Client: The target is a Fic family protein from a Syntrophomonadaceae bacterium.

Target sequence: MTAARAKEIVFTEEMICKLHFLFYNAIDSEQAGRYRSHQVFITGTEYVPPAPEEVPALMKDFTARLNEKKDRMHPVLFAAFAHRRLVDIHPFTDGNGRAARGKADR

Starting minibinder: MSELEKEVLELAKELFPKFKKRKDKDDLDSDEWYEFLGFTLALAVAPVQGKEEVIEAFKEYFS

Predicted structure:
């Protein structure tokens, strides 16, 4: 069977939130699967992630970009693109609060 | 839930233990979570027969 069809997978915000829920629910059931509702900061940089009210629109644009790229980009490059955008948007709460506290644990 | 969403979720279940194998802990930090999510989405676009090769390529690429 060669039947995996990347062209038929449509990436959605719901799918990404379900992934977060499935693997984060045991850590923090209140935040799993939900975009953050508060501002976060990243230790060691002056970059400030988007305001919480911007996150849904940015994730909508992100999923649109994923769907454009899914049939045209090498999987490793696709992963790098997705990873960088997710880090920049920072749509979910860090369960240990590192970004919200403004200081990375060492 | 569509069959396609089920395939993505099943791929995530295969990938998650590989991300945790180097860590004896219950959670990932946010960078690790976003790396896991990115790999899961990328694996979903790879052919099913080649997914183990794609997983190994991701490890090699990021190591």
């Amino acid at each position: 069977m060669t039947a995996a069809r990347a062209k038929e997978i449509v990436f959605t915000e719901e799918m990404i939130c379900k992934l977060h829920f499935l693997f984060y629910n045991a850590i923090d059931s209140e935040q799993a699967g939900r975009y953050r509702s508060h501002q976060v900061f990243i230790t060691g940089t002056e970059y400030v992630p988007p305001a919480p009210e911007e996150v849904p629109a940015l994730m909508k644009d992100f999923t649109a970009r994923l769907n454009e790229k899914k049939d045209r980009m090498h999987p490793v490059l696709f992963a790098a693109f997705a990873h960088r955008r997710l880090v920049d948007i920072h749509p979910f709460t860090d369960g240990n609060g590192r970004a919200a506290r403004g200081k990375a644990d060492r | 839930m569509s069959e396609l969403e089920k395939e993505v979720l099943e791929l995530a279940k295969e990938l998650f233990p590989k991300f945790k194998k180097r860590k004896d802990k219950d959670d990932l930090d946010s960078d690790e979570w976003y790396e896991f999510l990115g790999f899961t989405l990328a694996l979903a676009v790879a052919p099913v027969q080649g997914k183990e090769e794609v997983i190994e390529a991701f490890k090699e690429y990021f190591s």

Consultant: Every structure and binding outcome here is a computational estimate, and none has been measured.

Client: Would G38M count as an affinity-maturing mutation?

Consultant: No, it is predicted to erode affinity. Gly38, in the binder's second helix, only grazes the target's Ala79, Ala82, His83 and Leu86. The mutant has no reliable modelled pose, but a plausible reading is that methionine cannot fit where the helices approach so closely.

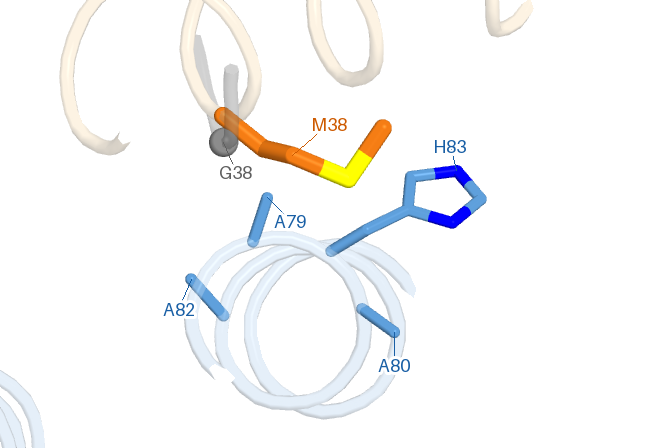
G38M near the target's Ala79, Ala82 and His83, with the old side chain gray, the new one orange and target residues blue. Only one of the repeated predictions is pictured each time, with dashes for its possible hydrogen bonds; some don't hold up in repeat predictions, and the text doesn't count them.

Client: Will L41F let the binder engage the target more strongly?

Consultant: No, about as strongly, by prediction. Leu41 rests against the target's Phe11 and Ile16, and phenylalanine also reaches Met15, Leu19 and Leu66. However, the binder's Thr40 and Ala44 lose their contacts, which may cancel the gain. The starting design remains the current lead.

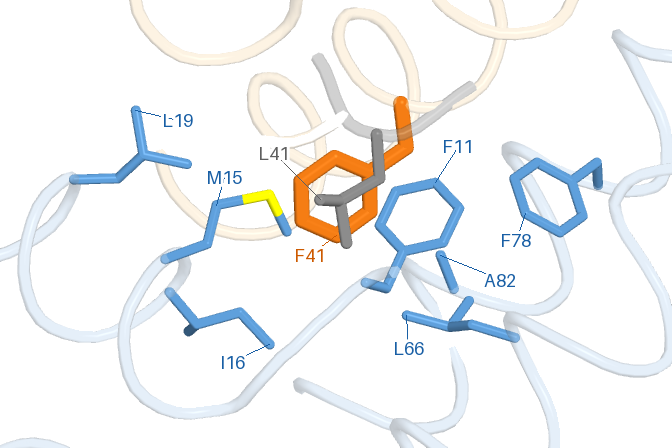
L41F among the target's Phe11, Met15, Ile16, Leu19 and Leu66.

Client: Is binding gained or reduced with Y34W?

Consultant: Predicted binding is reduced. Tyr34 nestles among the target's Leu86, Val87, His90, Pro91 and Phe92, and hydrogen-bonds to the Phe92 backbone. Tryptophan yields no trustworthy pose. It is bulkier and lacks the hydroxyl, so it probably suits neither the shape nor the polar part of this site.

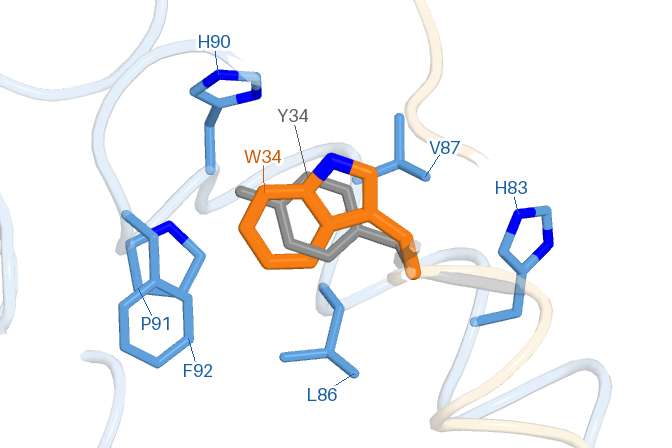
Y34W beside the target's Leu86, Val87, His90, Pro91 and Phe92.

Client: Would M1Y with D31P mature affinity?

Consultant: No, computed affinity falls, and the complex cannot be modelled with confidence. The binder's Met1 hardly reaches the target's Lys18, whereas Asp31, early in the second helix, hydrogen-bonds to the target's His83. Proline would remove that polar side chain and constrain the backbone, making it the likelier culprit, though the pair leaves this open.

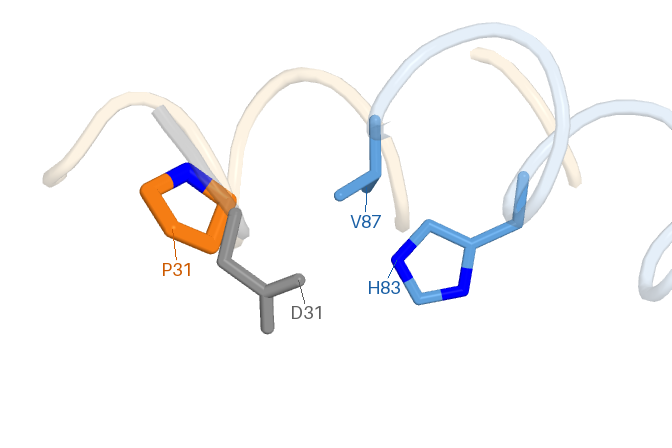
D31P near the target's His83 and Val87.

Client: Will A12I with A42S make the binder engage more strongly?

Consultant: No, it is expected to engage far less strongly. Ala12, in the first helix, touches the target's Phe23, and Ala42, in the second, touches its Ala79. No dependable pose emerges. Isoleucine may crowd one snug contact, or serine may put a hydroxyl into the other, nonpolar one.

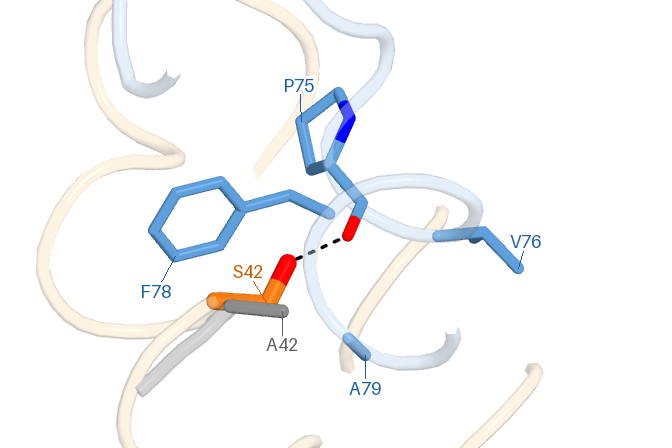
A42S facing the target's Pro75, Val76, Phe78 and Ala79.

Client: Does P47L gain or reduce binding?

Consultant: It brings a large predicted gain and becomes the current lead. Pro47 has no steady target contact, and leucine merely brushes the target's Lys7, so direct contact explains little. The pose shifts, however: the binder's Trp33 reaches the target's Ile27, and its Leu37 trades Leu86 for His20 and Phe92. Proline interrupts helical hydrogen bonding, so removing it may let the second helix seat better.

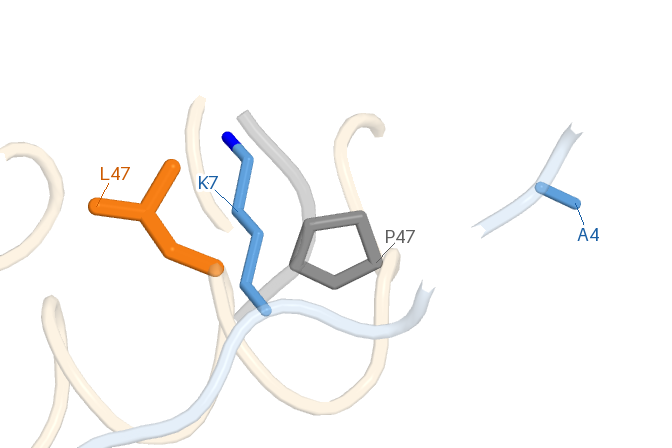
P47L near the target's Ala4 and Lys7.

Client: Is K13E an affinity-maturing mutation?

Consultant: No, predicted affinity stays flat, and the current lead stands. Lysine and glutamate both lie against the target's Leu22 and Phe23. These nonpolar neighbours presumably meet the side chain's carbon stem and care little about its charge.

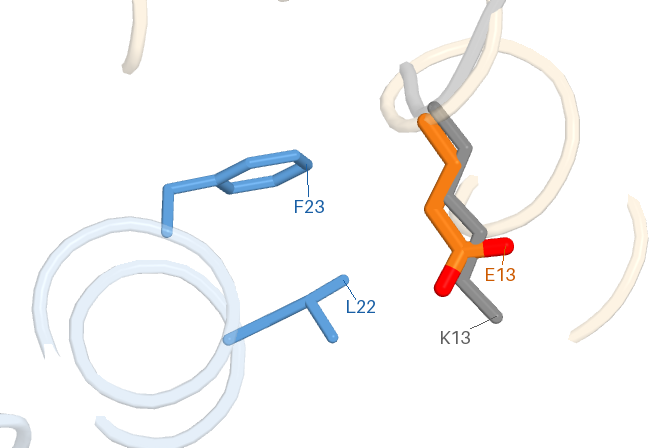
K13E beside the target's Leu22 and Phe23.

Client: Will L37F with V54R strengthen engagement?

Consultant: No, modelled engagement weakens. Phe37 keeps leucine's contacts with the target's Leu19, His20 and Phe92 and adds Leu86. In the third helix, Arg54 meets the target's Pro75 as valine does, but the binder's Val45 and Ala46 lose touch with that proline. Either larger side chain could be nudging the helices out of place.

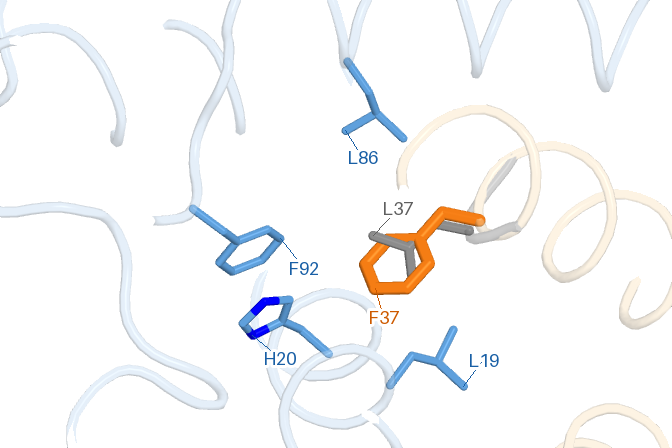
L37F among the target's Leu19, His20, Leu86 and Phe92.

Client: Is binding gained or reduced with A42V?

Consultant: Sharply reduced, the predictions say. Alanine touches the target's Ala79, and valine extends to Pro75 and Phe78 as well. Meanwhile the binder's Leu37 loses the target's His20, and its Val45 loses Pro75. A branched side chain seems to act as a wedge here, adding local contact at the expense of the overall fit.

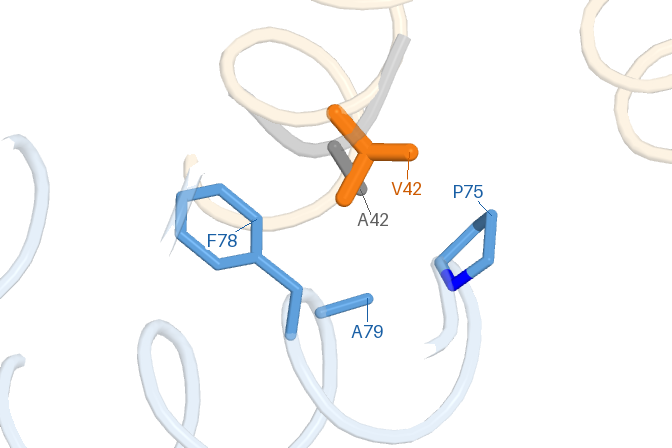
A42V against the target's Pro75, Phe78 and Ala79.

Client: Would V45R mature affinity?

Consultant: No, it erodes computed affinity severely. Val45 sits among the target's Phe11, Lys70, Pro75 and Phe78. Arginine hydrogen-bonds to the backbone of Lys70 and Met73 but gives up Phe11, as does the binder's Ala44. Those bonds apparently cannot repay the cost of putting a long, charged group into a largely hydrophobic hollow.

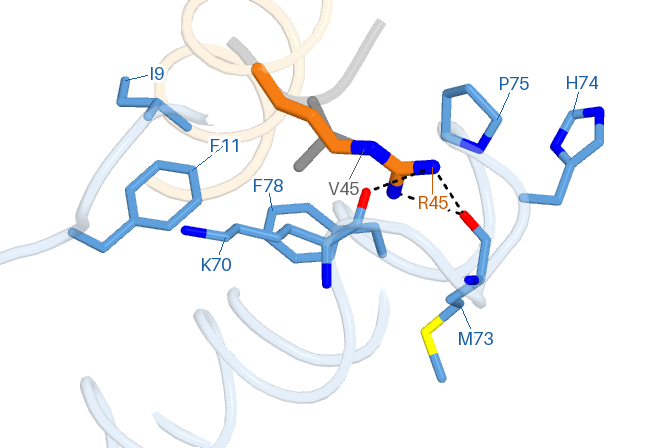
V45R among the target's Phe11, Lys70, Met73, Pro75 and Phe78.

Client: Will L4V with L9G let the binder engage more strongly?

Consultant: No, predicted strength is about the same, so neither is kept. In the first helix, Val4 retains leucine's contacts with the target's Glu8 and Ile9 and adds Lys7. The binder's Leu9 only skims the target's Leu19 and Leu22 in this pose, so glycine probably has little to lose.

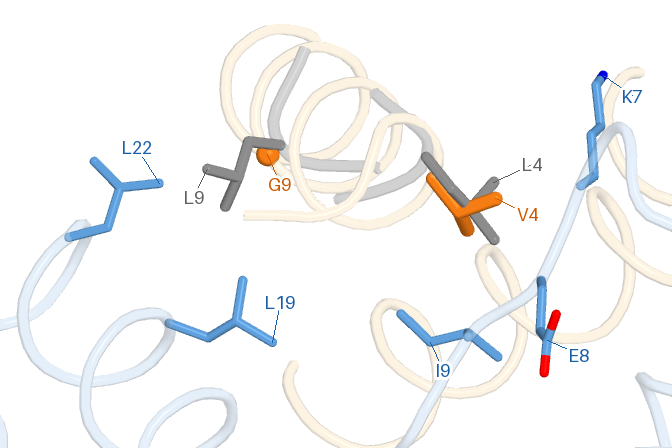
L4V and L9G near the target's Lys7, Glu8, Ile9, Leu19 and Leu22.

Client: Is binding gained or reduced with L9F and V48Q?

Consultant: Gained, by prediction, and both join P47L in the current lead. The binder's Phe9 lies against the target's Met15, Lys18 and Leu19, turning a marginal contact into a broad one. Gln48 keeps valine's contact with the target's Ile9, reaches Glu8, and hydrogen-bonds to Asp71 and the Ile9 backbone. An amide suits those exposed polar loop groups, but either mutation could supply the gain.

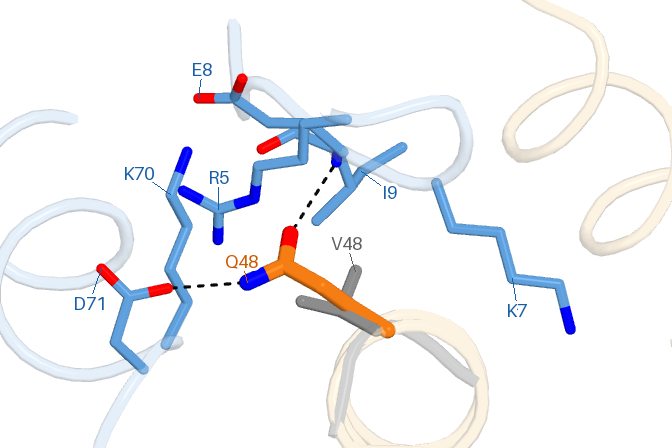
V48Q near the target's Glu8, Ile9 and Asp71.

Client: Would F16Y with A44L be affinity-maturing?

Consultant: No, expected affinity drops. Tyr16 meets the target's Phe23 as phenylalanine does, and Leu44 meets its Ile9 and Phe11 as alanine does. Elsewhere the binder's Phe9 loses the target's Lys18, and its Trp33 loses Ile27, among other shifts. The added bulk finds no new partners and may disturb the fit, though neither mutation can be singled out.

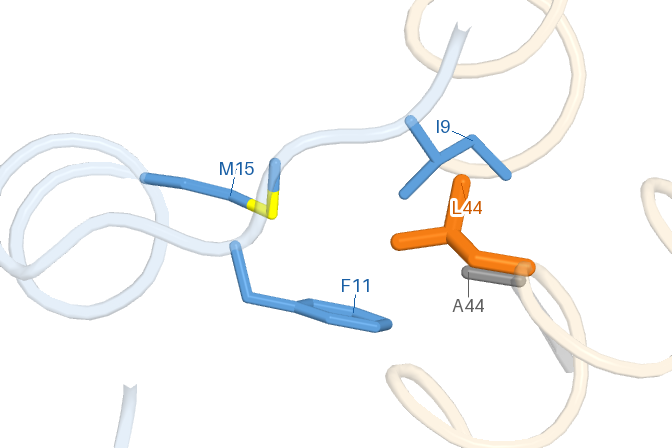
A44L beside the target's Ile9, Phe11 and Met15.

Client: Will L37I with A42G make engagement stronger?

Consultant: Yes, modelled engagement is stronger, and both enter the current lead. Ile37 keeps the target's His20 and exchanges Leu19 and Phe92 for Leu86. Gly42 only lightly touches the target's Pro75, Phe78 and Ala79, while the binder's Val54 gains the target's His74. Given valine's result at 42, removing bulk may ease a tight spot, but isoleucine could share the credit.

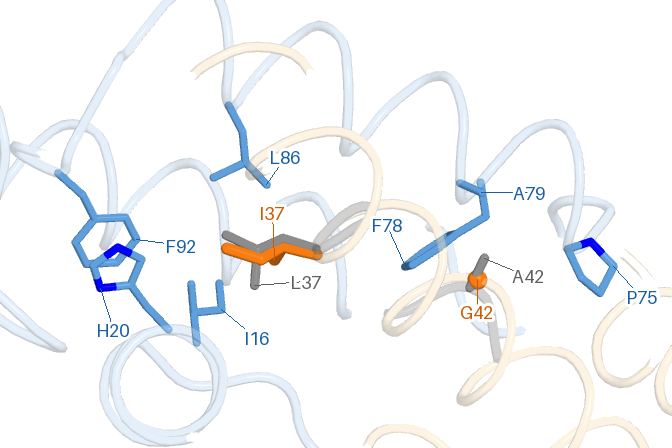
L37I and A42G near the target's His20, Pro75, Phe78, Ala79 and Leu86.

Client: Do K13E and W33A gain or reduce binding?

Consultant: They greatly reduce predicted binding. Glu13 still touches the target's Leu22. Trp33 spans the target's Phe23, Tyr24, Ile27 and Asp94, whereas alanine keeps only Phe23, and the backbone hydrogen bond from the binder's Asp31 to the target's His83 disappears. Since K13E alone is neutral in an earlier lead, losing the broad indole ring is the probable cause.

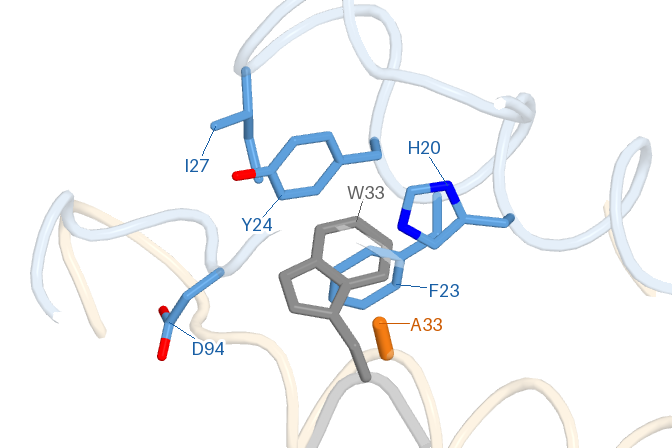
W33A near the target's Phe23, Tyr24, Ile27 and Asp94.

Client: Would F16L with E35D mature affinity?

Consultant: No, predicted affinity falls steeply. Leu16 keeps the target's Phe23 and adds Leu22, while Asp35 hydrogen-bonds to the target's His83, which glutamate rests against. However, the binder's Ala12 loses Phe23, and its Asp31 loses the backbone bond to His83. Removing the aromatic ring or shortening the acid could each unsettle the interface.

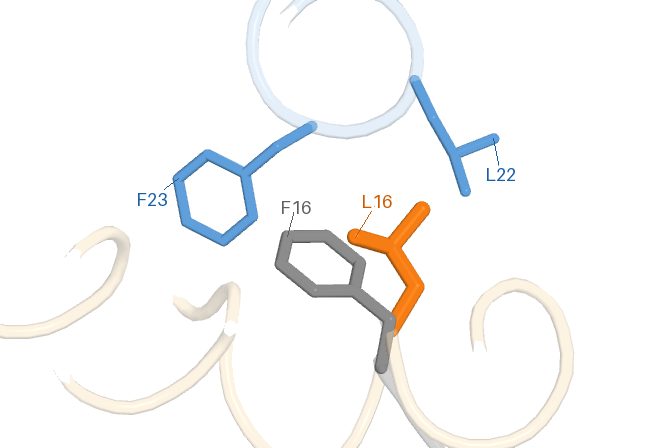
F16L beside the target's Leu22 and Phe23.

Client: Which design comes out best overall?

Consultant: The one carrying L9F, L37I, A42G, P47L and V48Q. It is predicted to bind far better than the start, with a confidently modelled interface.

Its sequence: MSELEKEVFELAKELFPKFKKRKDKDDLDSDEWYEFIGFTLGLAVALQQGKEEVIEAFKEYFS

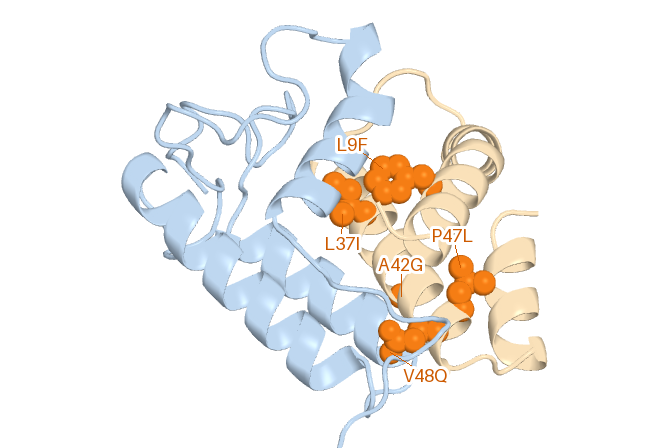
The final complex, with the target pale blue, the binder pale orange and side chains that differ from the start as orange spheres.

Client: So what does this target want from a binder?

Consultant: The predictions favor a closely seated second helix with aromatic anchors: Trp33 over the target's Phe23, Tyr24 and Ile27, and Tyr34 bonded to its Phe92 backbone. Medium hydrophobic side chains suit binder positions 37, 41 and 45, though 41 tolerates phenylalanine. Positions 38 and 42, facing the target helix around Ala79, do best tiny, and leucine is preferred to proline at 47.

With less certainty, because the evidence comes from paired mutations, they favor phenylalanine at 9 and 16, alanine at 12 and 44, glutamine at 48 for the target's Ile9 backbone and Asp71, and keeping Asp31 and Glu35 beside its His83. They disfavor bulk at 38 or 42, tryptophan at 34, arginine at 45 and stripping the ring from 33. Extra contacts at one position are a poor bargain if they loosen the fit elsewhere.